Scientist: The target is a macrophage migration inhibitory factor homolog from Pentapetalae: MPCLYISTNINLDGVNIDPIFSQATTAVSTIIGKPEKFVMVILKGSVPISFEGNKEPAAYAEIVSMGGINSEVKRKLINTLGTILQSNLSIPRTRFFLKVFDTTVFRTKSKM

The starting antibody Fv, with its heavy (H:) and light (L:) chains each numbered sequentially, is: VH: QVQLQQSRAELARPGASVKMSCKASGYTARGAQIQWVKQRPGQALEWIGYINPSKGKTKNNQKFKDKATLTADKSSSTAYMQLSSLTSDDSAVYYCAREVAIEMYWGQGTTLTVSS VL: DIVLTQSPAILSVTPGDSVSLSCRASQSIEDLLHWYQQRSHESPRLLITYAIDLQSGIPSRFSGNGSGTDFTLNINSVETEDFGMYFCQQVYSYPYTFGGGTKLEIK

Co-folded model of the target and the binder:
């Protein structure tokens, strides 16, 4: 099950966050190739963030997925999620960081 | 899905002001930023700035900071751009645009003609 | 401000030709470059995002490559509907900027 965890210094009070959840869920589902019902999205606002010696709008995200990860998928994830955050929260693309965890690395050599 | 409808063409005299609109249709128009772009005949596109209607947050290209004022009405899903102290250099087509996920939606453009 | 320099300014071709349009940035913009087509009296149409990602509904004869400072839009076997202006846009940092455009015209 893919889980997307987003932290931002944007204050989300009065912001309509439903478009962020729906757009992010669809993006993760489409890019990773997992049904939307298995996608979790967590969004935390008002998280103190310092980058480049300032507190301008920024976001950090992690995505954990069992399978469906390769270099093209990672590129599409950062670009698509970055656009979602830029259009909805006005976070510059250069101030968004994404870390991707692929848990399939722990597979055993067991026969099926 | 999202469609952007811009206001009708404007004819103005030097020194006047005009206010043009960009109405988003589609239920999810609230919250996403609306960008504004200028194009003079036969010239490149120029980015004017954006407005995020959720909190009225704006960012203007410094070139336009004294020319263009961006506002929005959340209840009508309408973004506005006011151009002040008009000159012939302001004669152009003005577009609004927004990104939704990996798609870009453009308005049809509003033509402004500034003439004596 | 990041300057995008497009070349050539005008490209005259016969339908069926294959062409490459250049966009060069004054500093690295990673892959944060979009390509647009604009036909006469129309709004811009997004073709390519992030240097290489072909938009839904855009014919596969269009493709993009490049990163950093040098980017290329390729049109394989130009069709009559492809004539018009082509612009690149950087979305790396504010203010966003556009290239001066390449006019693709019939020879």
């Amino acid at each position: 099950m893919p889980c997307l965890y987003i932290s931002t210094n944007i204050n989300l009070d009065g912001v309509n966050i439903d478009p962020i959840f729906s757009q992010a869920t669809t993006a993760v589902s489409t890019i990773i190739g997992k049904p939307e019902k298995f996608v979790m999205v967590i969004l935390k606002g008002s998280v103190p963030i310092s980058f480049e010696g300032n507190k301008e709008p920024a976001a950090y995200a992690e995505i954990v997925s069992m399978g469906g990860i390769n270099s093209e998928v990672k590129r599409k994830l950062i670009n698509t999620l970055g656009t979602i955050l830029q259009s909805n929260l006005s976070i510059p693309r250069t101030r968004f960081f994404l870390k991707v965890f692929d848990t399939t690395v722990f597979r055993t050599k067991s026969k099926m | 899905q999202v469609q952007l409808q811009q206001s009708r063409a404007e004819l103005a005299r030097p020194g006047a002001s005009v206010k043009m609109s960009c109405k988003a249709s589609g239920y999810t128009a609230r919250g996403a930023q609306i960008q504004w772009v200028k194009q003079r005949p036969g010239q490149a596109l120029e980015w004017i700035g954006y407005i995020n209607p959720s909190k009225g947050k704006t960012k203007n290209n410094q070139k336009f900071k004294d020319k263009a004022t961006l506002t929005a009405d959340k209840s009508s899903s309408t973004a506005y751009m006011q151009l002040s102290s008009l000159t012939s250099d302001d004669s152009a087509v003005y577009y609004c645009a927004r990104e939704v996920a990996i798609e870009m939606y453009w308005g049809q453009g509003t033509t402004l003609t500034v003439s004596s | 401000d990041i300057v995008l320099t497009q070349s050539p300014a005008i490209l005259s071709v016969t339908p069926g030709d294959s062409v490459s349009l250049s966009c060069r940035a004054s500093q690295s913009i990673e892959d944060l470059l979009h390509w647009y087509q604009q036909r006469s009296h129309e709004s811009p149409r997004l073709l390519i995002t992030y240097a290489i990602d072909l938009q839904s509904g855009i014919p596969s004869r269009f493709s993009g490559n490049g990163s950093g400072t040098d980017f290329t839009l390729n049109i394989n076997s130009v069709e009559t509907e492809d004539f018009g202006m082509y612009f690149c846009q950087q979305v790396y940092s504010y203010p966003y900027t556009f290239g001066g455009g390449t006019k693709l015209e019939i020879k």

Colleague: All the structures and binding outcomes here come from computation, not measurement.

Scientist: After L:V91Y, in CDR-L3, does binding go down?

Colleague: No, predicted binding goes up by a large margin, and this variant becomes the running best. With valine, the antibody has no reliable placement on the target. Tyrosine packs against R93, in a target loop. Its broad ring probably gives arginine a surface that short valine cannot offer.

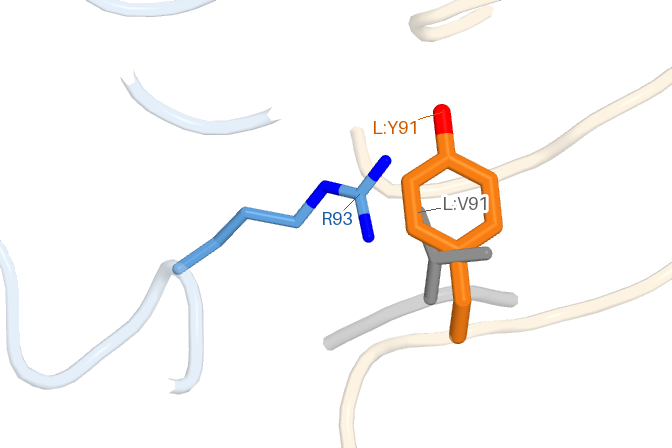
L:V91Y beside target R93, with the old side chain gray, the new one orange and target residues blue. These views use one predicted model apiece and draw its polar contacts as dashes; only those that persist from model to model count as bonds in the text.

Scientist: Does H:Y50T, in CDR-H2, reduce affinity?

Colleague: Yes, predicted affinity falls sharply. The tyrosine rests against target S90, whereas the threonine variant has no dependable pose. Threonine keeps a hydroxyl but likely lacks the reach and bulk to fill that space.

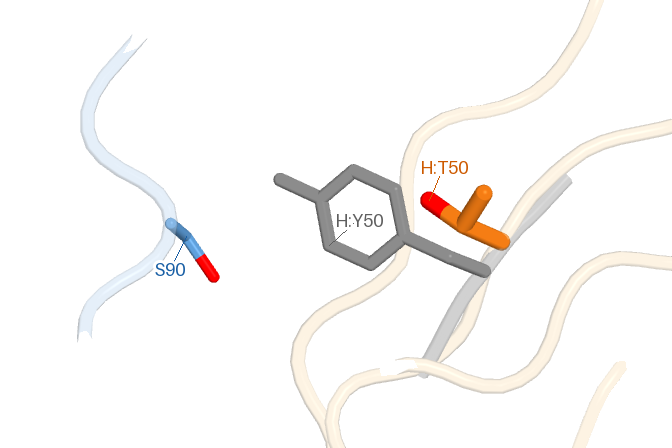
H:Y50T with target S90.

Scientist: Would you keep or drop a variant with both L:Y92F and L:Y96T, in CDR-L3?

Colleague: Drop it; predicted binding suffers badly. In the running best, L:Y92 lies against target T94, and L:Y96 grazes Q86 and R93. With one hydroxyl and the other ring gone, the pose becomes uncertain. Either loss could be responsible.

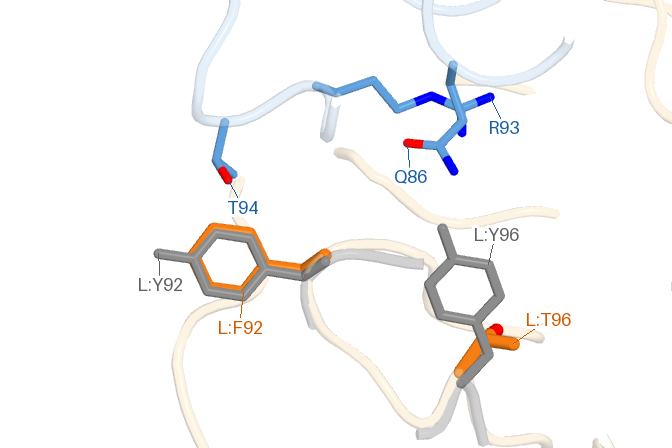
L:Y92F and L:Y96T laid onto the earlier pose, with target Q86, R93 and T94.

Scientist: What's H:V100L, in CDR-H3, likely to do to binding?

Colleague: Likely very little, so valine stays. It only brushes Q23 on a target helix. The longer leucine also reaches T83 and S87, but just as lightly, which suggests its extra carbon finds no snug fit.

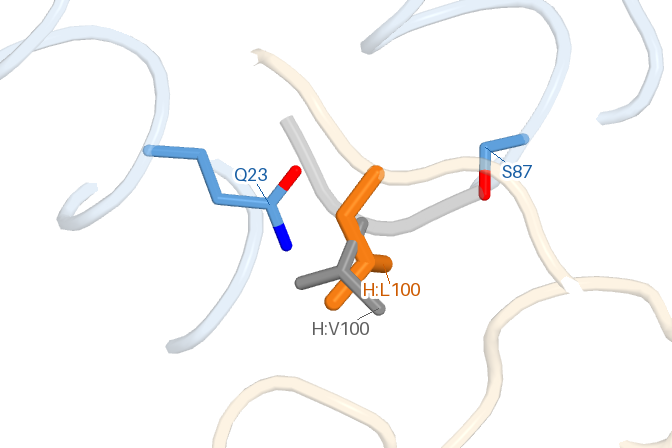
H:V100L with target Q23 and S87.

Scientist: Which way does affinity shift with H:N52G in CDR-H2 plus L:Y92G?

Colleague: Steeply downward in the prediction. H:N52 hydrogen-bonds to target S90 and the backbone of N88, while L:Y92 packs against T94. Glycines remove both side chains and may loosen the loops, and no clear pose emerges. This variant can't tell us which edit costs more.

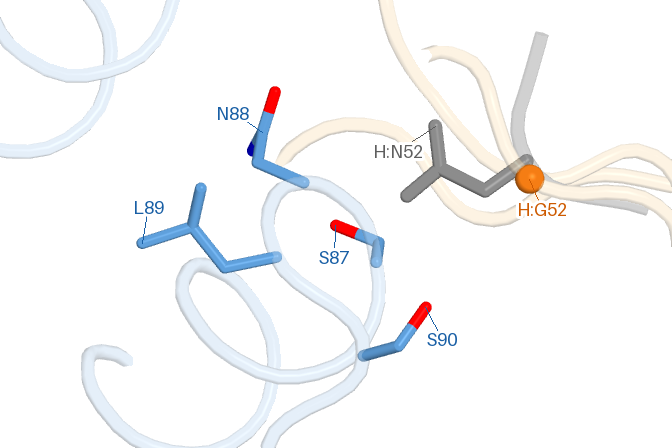
H:N52G laid onto the earlier pose, with target S87, N88, L89 and S90.

Scientist: After L:L32I, in CDR-L1, does binding drop?

Colleague: No, predicted binding stays about level, and leucine is retained. Both side chains pack against target R93, so either hydrophobic shape seems to serve. L:Y50 also settles against R93 and L:Y96 gains a hydrogen bond to Q86, with no clear benefit.

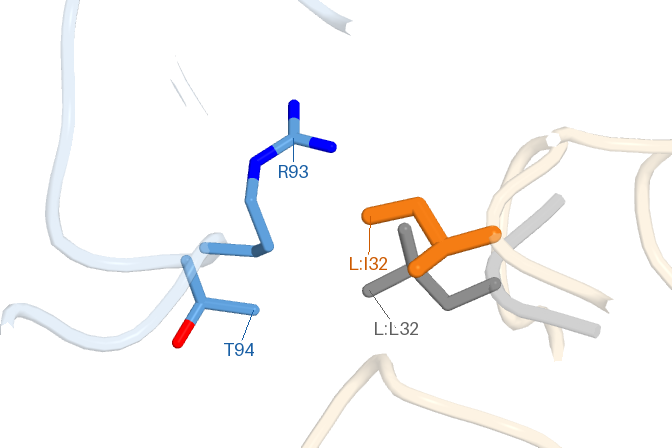
L:L32I with target R93 and T94.

Scientist: Does H:R30K, in CDR-H1, lower affinity?

Colleague: No, it leaves computed affinity much as it is. Arginine skims target P19, while lysine packs against it and keeps the positive charge. The bond from L:Y96 to Q86 appears here too, but these additions apparently matter little, and the running best stands.

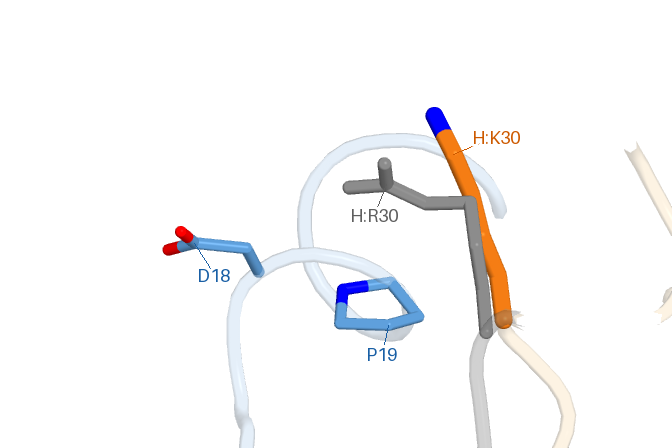
H:R30K with target D18 and P19.

Scientist: Would you keep H:A32F, in the same loop, or drop it?

Colleague: Drop it; modelled binding is far weaker. Alanine lightly touches S87 on a target helix, and with phenylalanine the antibody has no settled position. There may be too little room for a ring, so a light contact need not mean empty space.

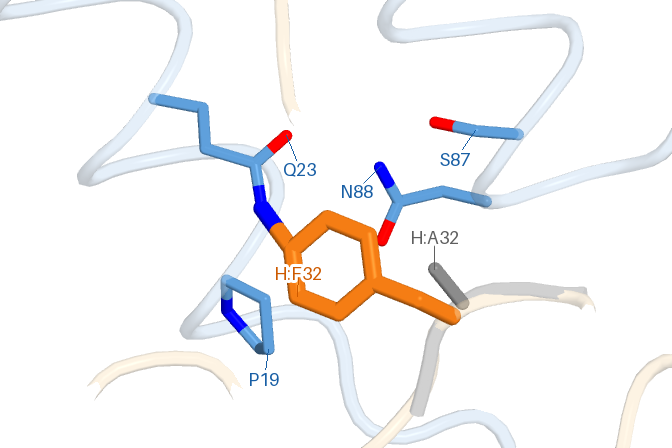
H:A32F with target P19, Q23, S87 and N88.

Scientist: What's H:Y27M, also in CDR-H1, likely to do?

Colleague: Likely diminish binding greatly. The tyrosine has no lasting contact with the target, yet methionine leaves the pose unresolved, so contacts don't explain this. An aromatic residue here often supports the shape of CDR-H1, which may be what is lost.

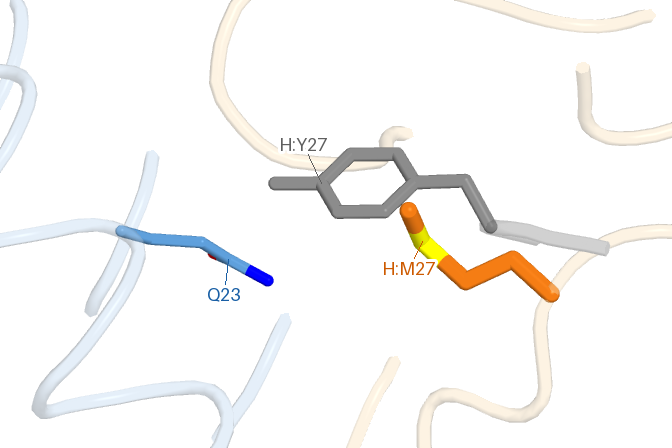
H:Y27M with target Q23.

Scientist: Predict the direction in which H:G31T, in CDR-H1, shifts affinity.

Colleague: Neither direction; affinity is likely about unchanged, so glycine stays. It grazes target N88, and threonine adds equally faint contacts with N16, P19 and S87. A small side chain seems to fit without gripping anything.

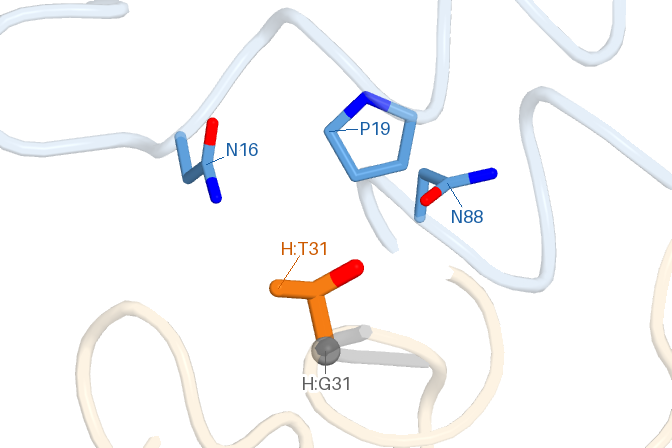
H:G31T with target N16, P19 and N88.

Scientist: After L:D53Y, in CDR-L2, does binding go down?

Colleague: Yes, predicted binding goes down a long way. Aspartate forms a salt bridge with R75 on a target helix, although it also sits near the like-charged E72. The tyrosine variant has no trustworthy pose. Losing the charge pair, adding bulk, or both probably outweighs any relief from repulsion.

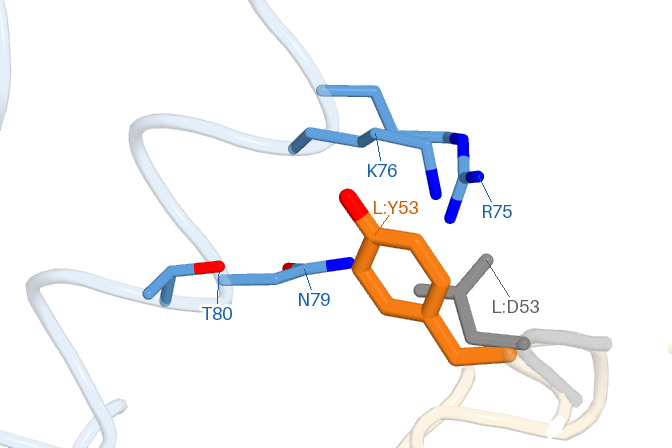
L:D53Y laid onto the earlier pose, with target R75, K76, N79 and T80.

Scientist: Do H:S54Q in CDR-H2 and H:E99Q in CDR-H3 together reduce affinity?

Colleague: No, they raise predicted affinity, and both enter the running best. H:S54 has no persistent contact, but the longer glutamine packs against target loop residues V15 and N16 and hydrogen-bonds to the N16 backbone. H:Q99 keeps glutamate's packing on T83, loses its salt bridge to R93, and bonds to S87 through its own backbone.

Meanwhile, L:Y50 gives up hydrogen bonds to T83, R93 and the N79 backbone, and leans on R75. The new reach toward N16 may help, but neither edit can be credited alone.

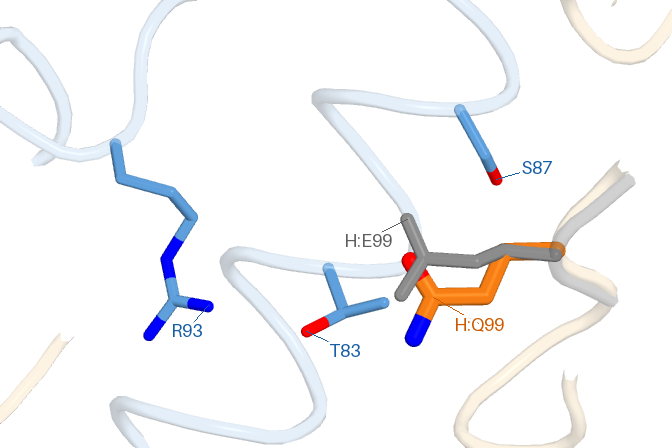
H:E99Q with target T83, S87 and R93.

Scientist: Would you keep or drop H:Q33L, in CDR-H1?

Colleague: Drop it; predicted binding suffers heavily. Glutamine hydrogen-bonds to target S90 and the Q86 backbone, packs against S87, and makes a backbone-to-backbone bond with S87. With leucine, no convincing pose remains. Its side chain cannot hydrogen-bond, which likely makes it a poor match for this polar stretch.

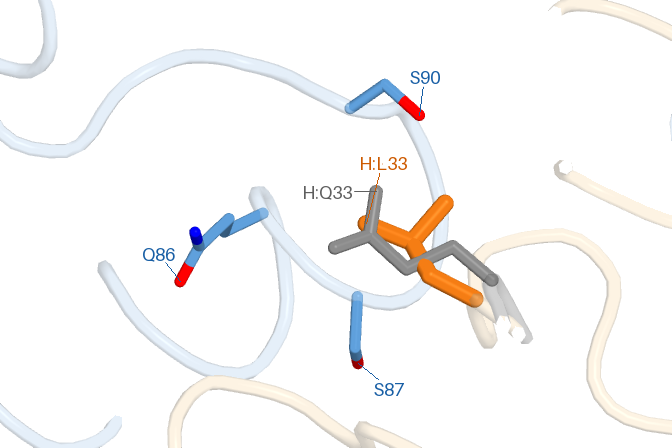
H:Q33L laid onto the earlier pose, with target Q86, S87 and S90.

Scientist: What's H:I102V, in CDR-H3, likely to do to binding?

Colleague: Likely diminish it, so isoleucine stays. Both residues pack against T80 on the target helix, so the contact partners don't explain the decline. Valine is one carbon smaller and may fill the space less well.

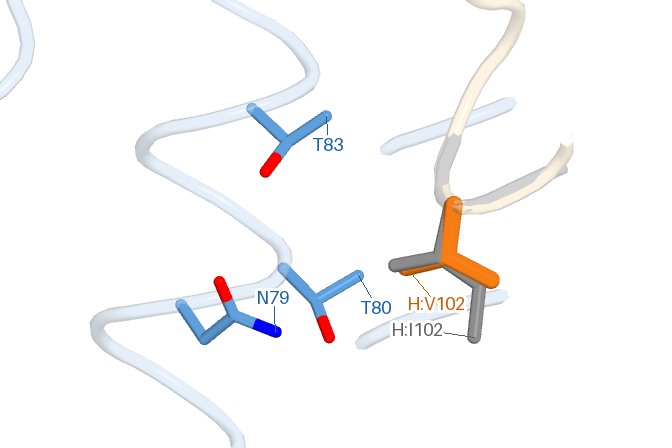
H:I102V with target N79, T80 and T83.

Scientist: Which way does L:D31E, in CDR-L1, move affinity?

Colleague: Neither way to speak of in the prediction, and aspartate is retained. Its salt bridge to target R75 disappears, as the longer glutamate finds no stable partner. Elsewhere, H:K57 packs against S90 and L:Y91 hydrogen-bonds to N79. Those gains may compensate, or the bridge may contribute little.

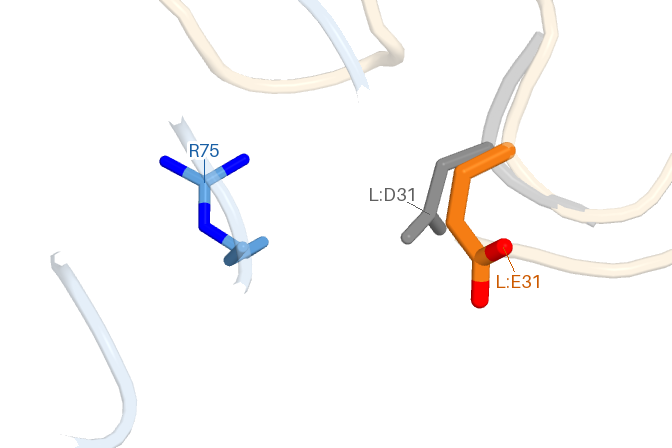
L:D31E with target R75.

Scientist: After H:K55L, in CDR-H2, does binding fall?

Colleague: No, predicted binding rises, making this the running best. Lysine touches target V15 and hydrogen-bonds to the N11 backbone. Leucine instead packs against I10 and L89, a hydrophobic pair that plausibly prefers a nonpolar partner. L:D53 also gains a hydrogen bond to N79, while H:Q33 loses its bond to the Q86 backbone and H:Q54 its packing on V15.

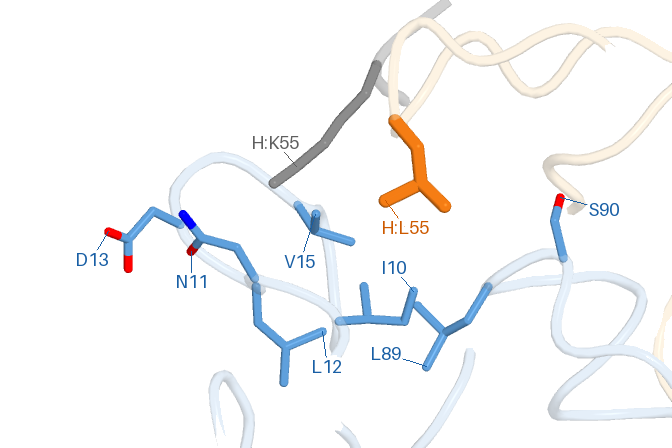
H:K55L with target I10, N11, L12, D13, V15, L89 and S90.

Scientist: Does H:N52D combined with L:D31N reduce affinity?

Colleague: Yes, predicted affinity is lower, so neither is carried forward. H:D52 keeps the hydrogen bond to target S90 but loses the one to the N88 backbone, perhaps because aspartate lacks asparagine's donor group. L:D31, by now only brushing R75, becomes an asparagine brushing N79. L:Y50 leaves R75 and regains its bonds to T83, R93 and the N79 backbone. The two edits' effects can't be separated.

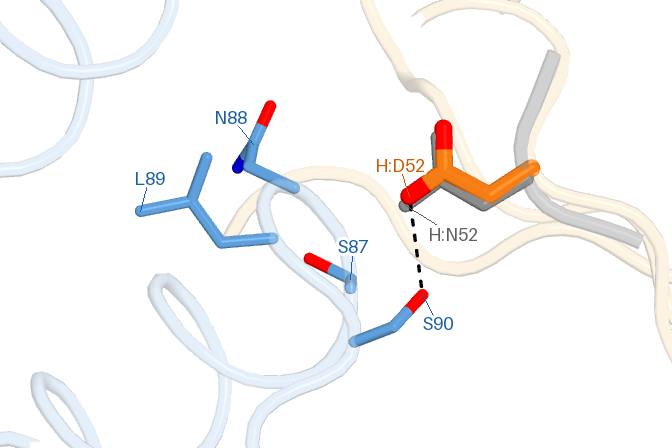
H:N52D with target S87, N88, L89 and S90.

Scientist: Which design is best overall?

Colleague: The one carrying L:V91Y, H:S54Q, H:E99Q and H:K55L. It is predicted to bind far better than the start, with a confidently modelled interface. Its sequence is: VH: QVQLQQSRAELARPGASVKMSCKASGYTARGAQIQWVKQRPGQALEWIGYINPQLGKTKNNQKFKDKATLTADKSSSTAYMQLSSLTSDDSAVYYCARQVAIEMYWGQGTTLTVSS VL: DIVLTQSPAILSVTPGDSVSLSCRASQSIEDLLHWYQQRSHESPRLLITYAIDLQSGIPSRFSGNGSGTDFTLNINSVETEDFGMYFCQQYYSYPYTFGGGTKLEIK

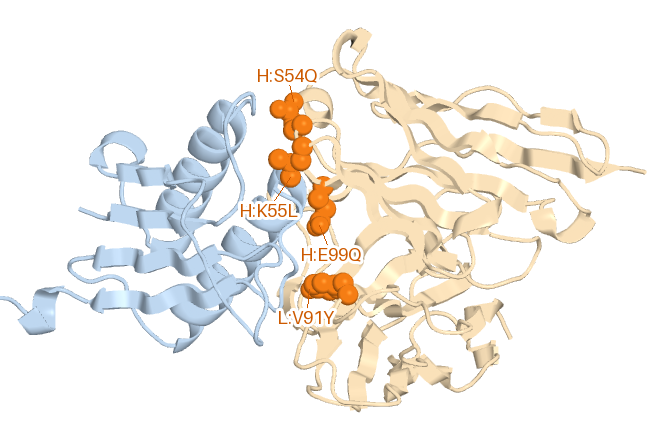
The whole final complex, with the target pale blue, the binder pale orange and side chains that differ from the start as orange spheres.

Scientist: So what does this target want from a binder?

Colleague: The predictions favor polar partners where the target's helix runs into the loop at S90. H:Q33 bonds to S87 and S90, H:N52 to N88 and S90, and L:Y96 to Q86. Beside them, they favor a small H:A32 against N88, an aromatic H:Y50 against S90, and a hydrophobic H:L55 against I10 and L89.

On the target loop holding R93 and T94, they favor ring and aliphatic packing: L:Y91 and L:L32 on R93, and L:Y92 on T94. Around R75 and N79, L:Y50 and L:I52 supply packing and L:D53 a short acidic side chain. H:Q54 reaching the N16 backbone and H:Q99 lying on T83 are favored as a pair, and the H:A101 backbone bonds to Q23.

The predictions argue against bulky rings replacing H:A32 or L:D53, a nonpolar replacement for H:Q33, shrinking H:Y50 or H:I102, and losing the H:Y27 ring even though it makes no steady contact. Variants altering H:N52 or L:Y92 also fare worse, though always alongside another edit. Adding faint contacts, as at H:G31 or H:V100, brings no predicted gain.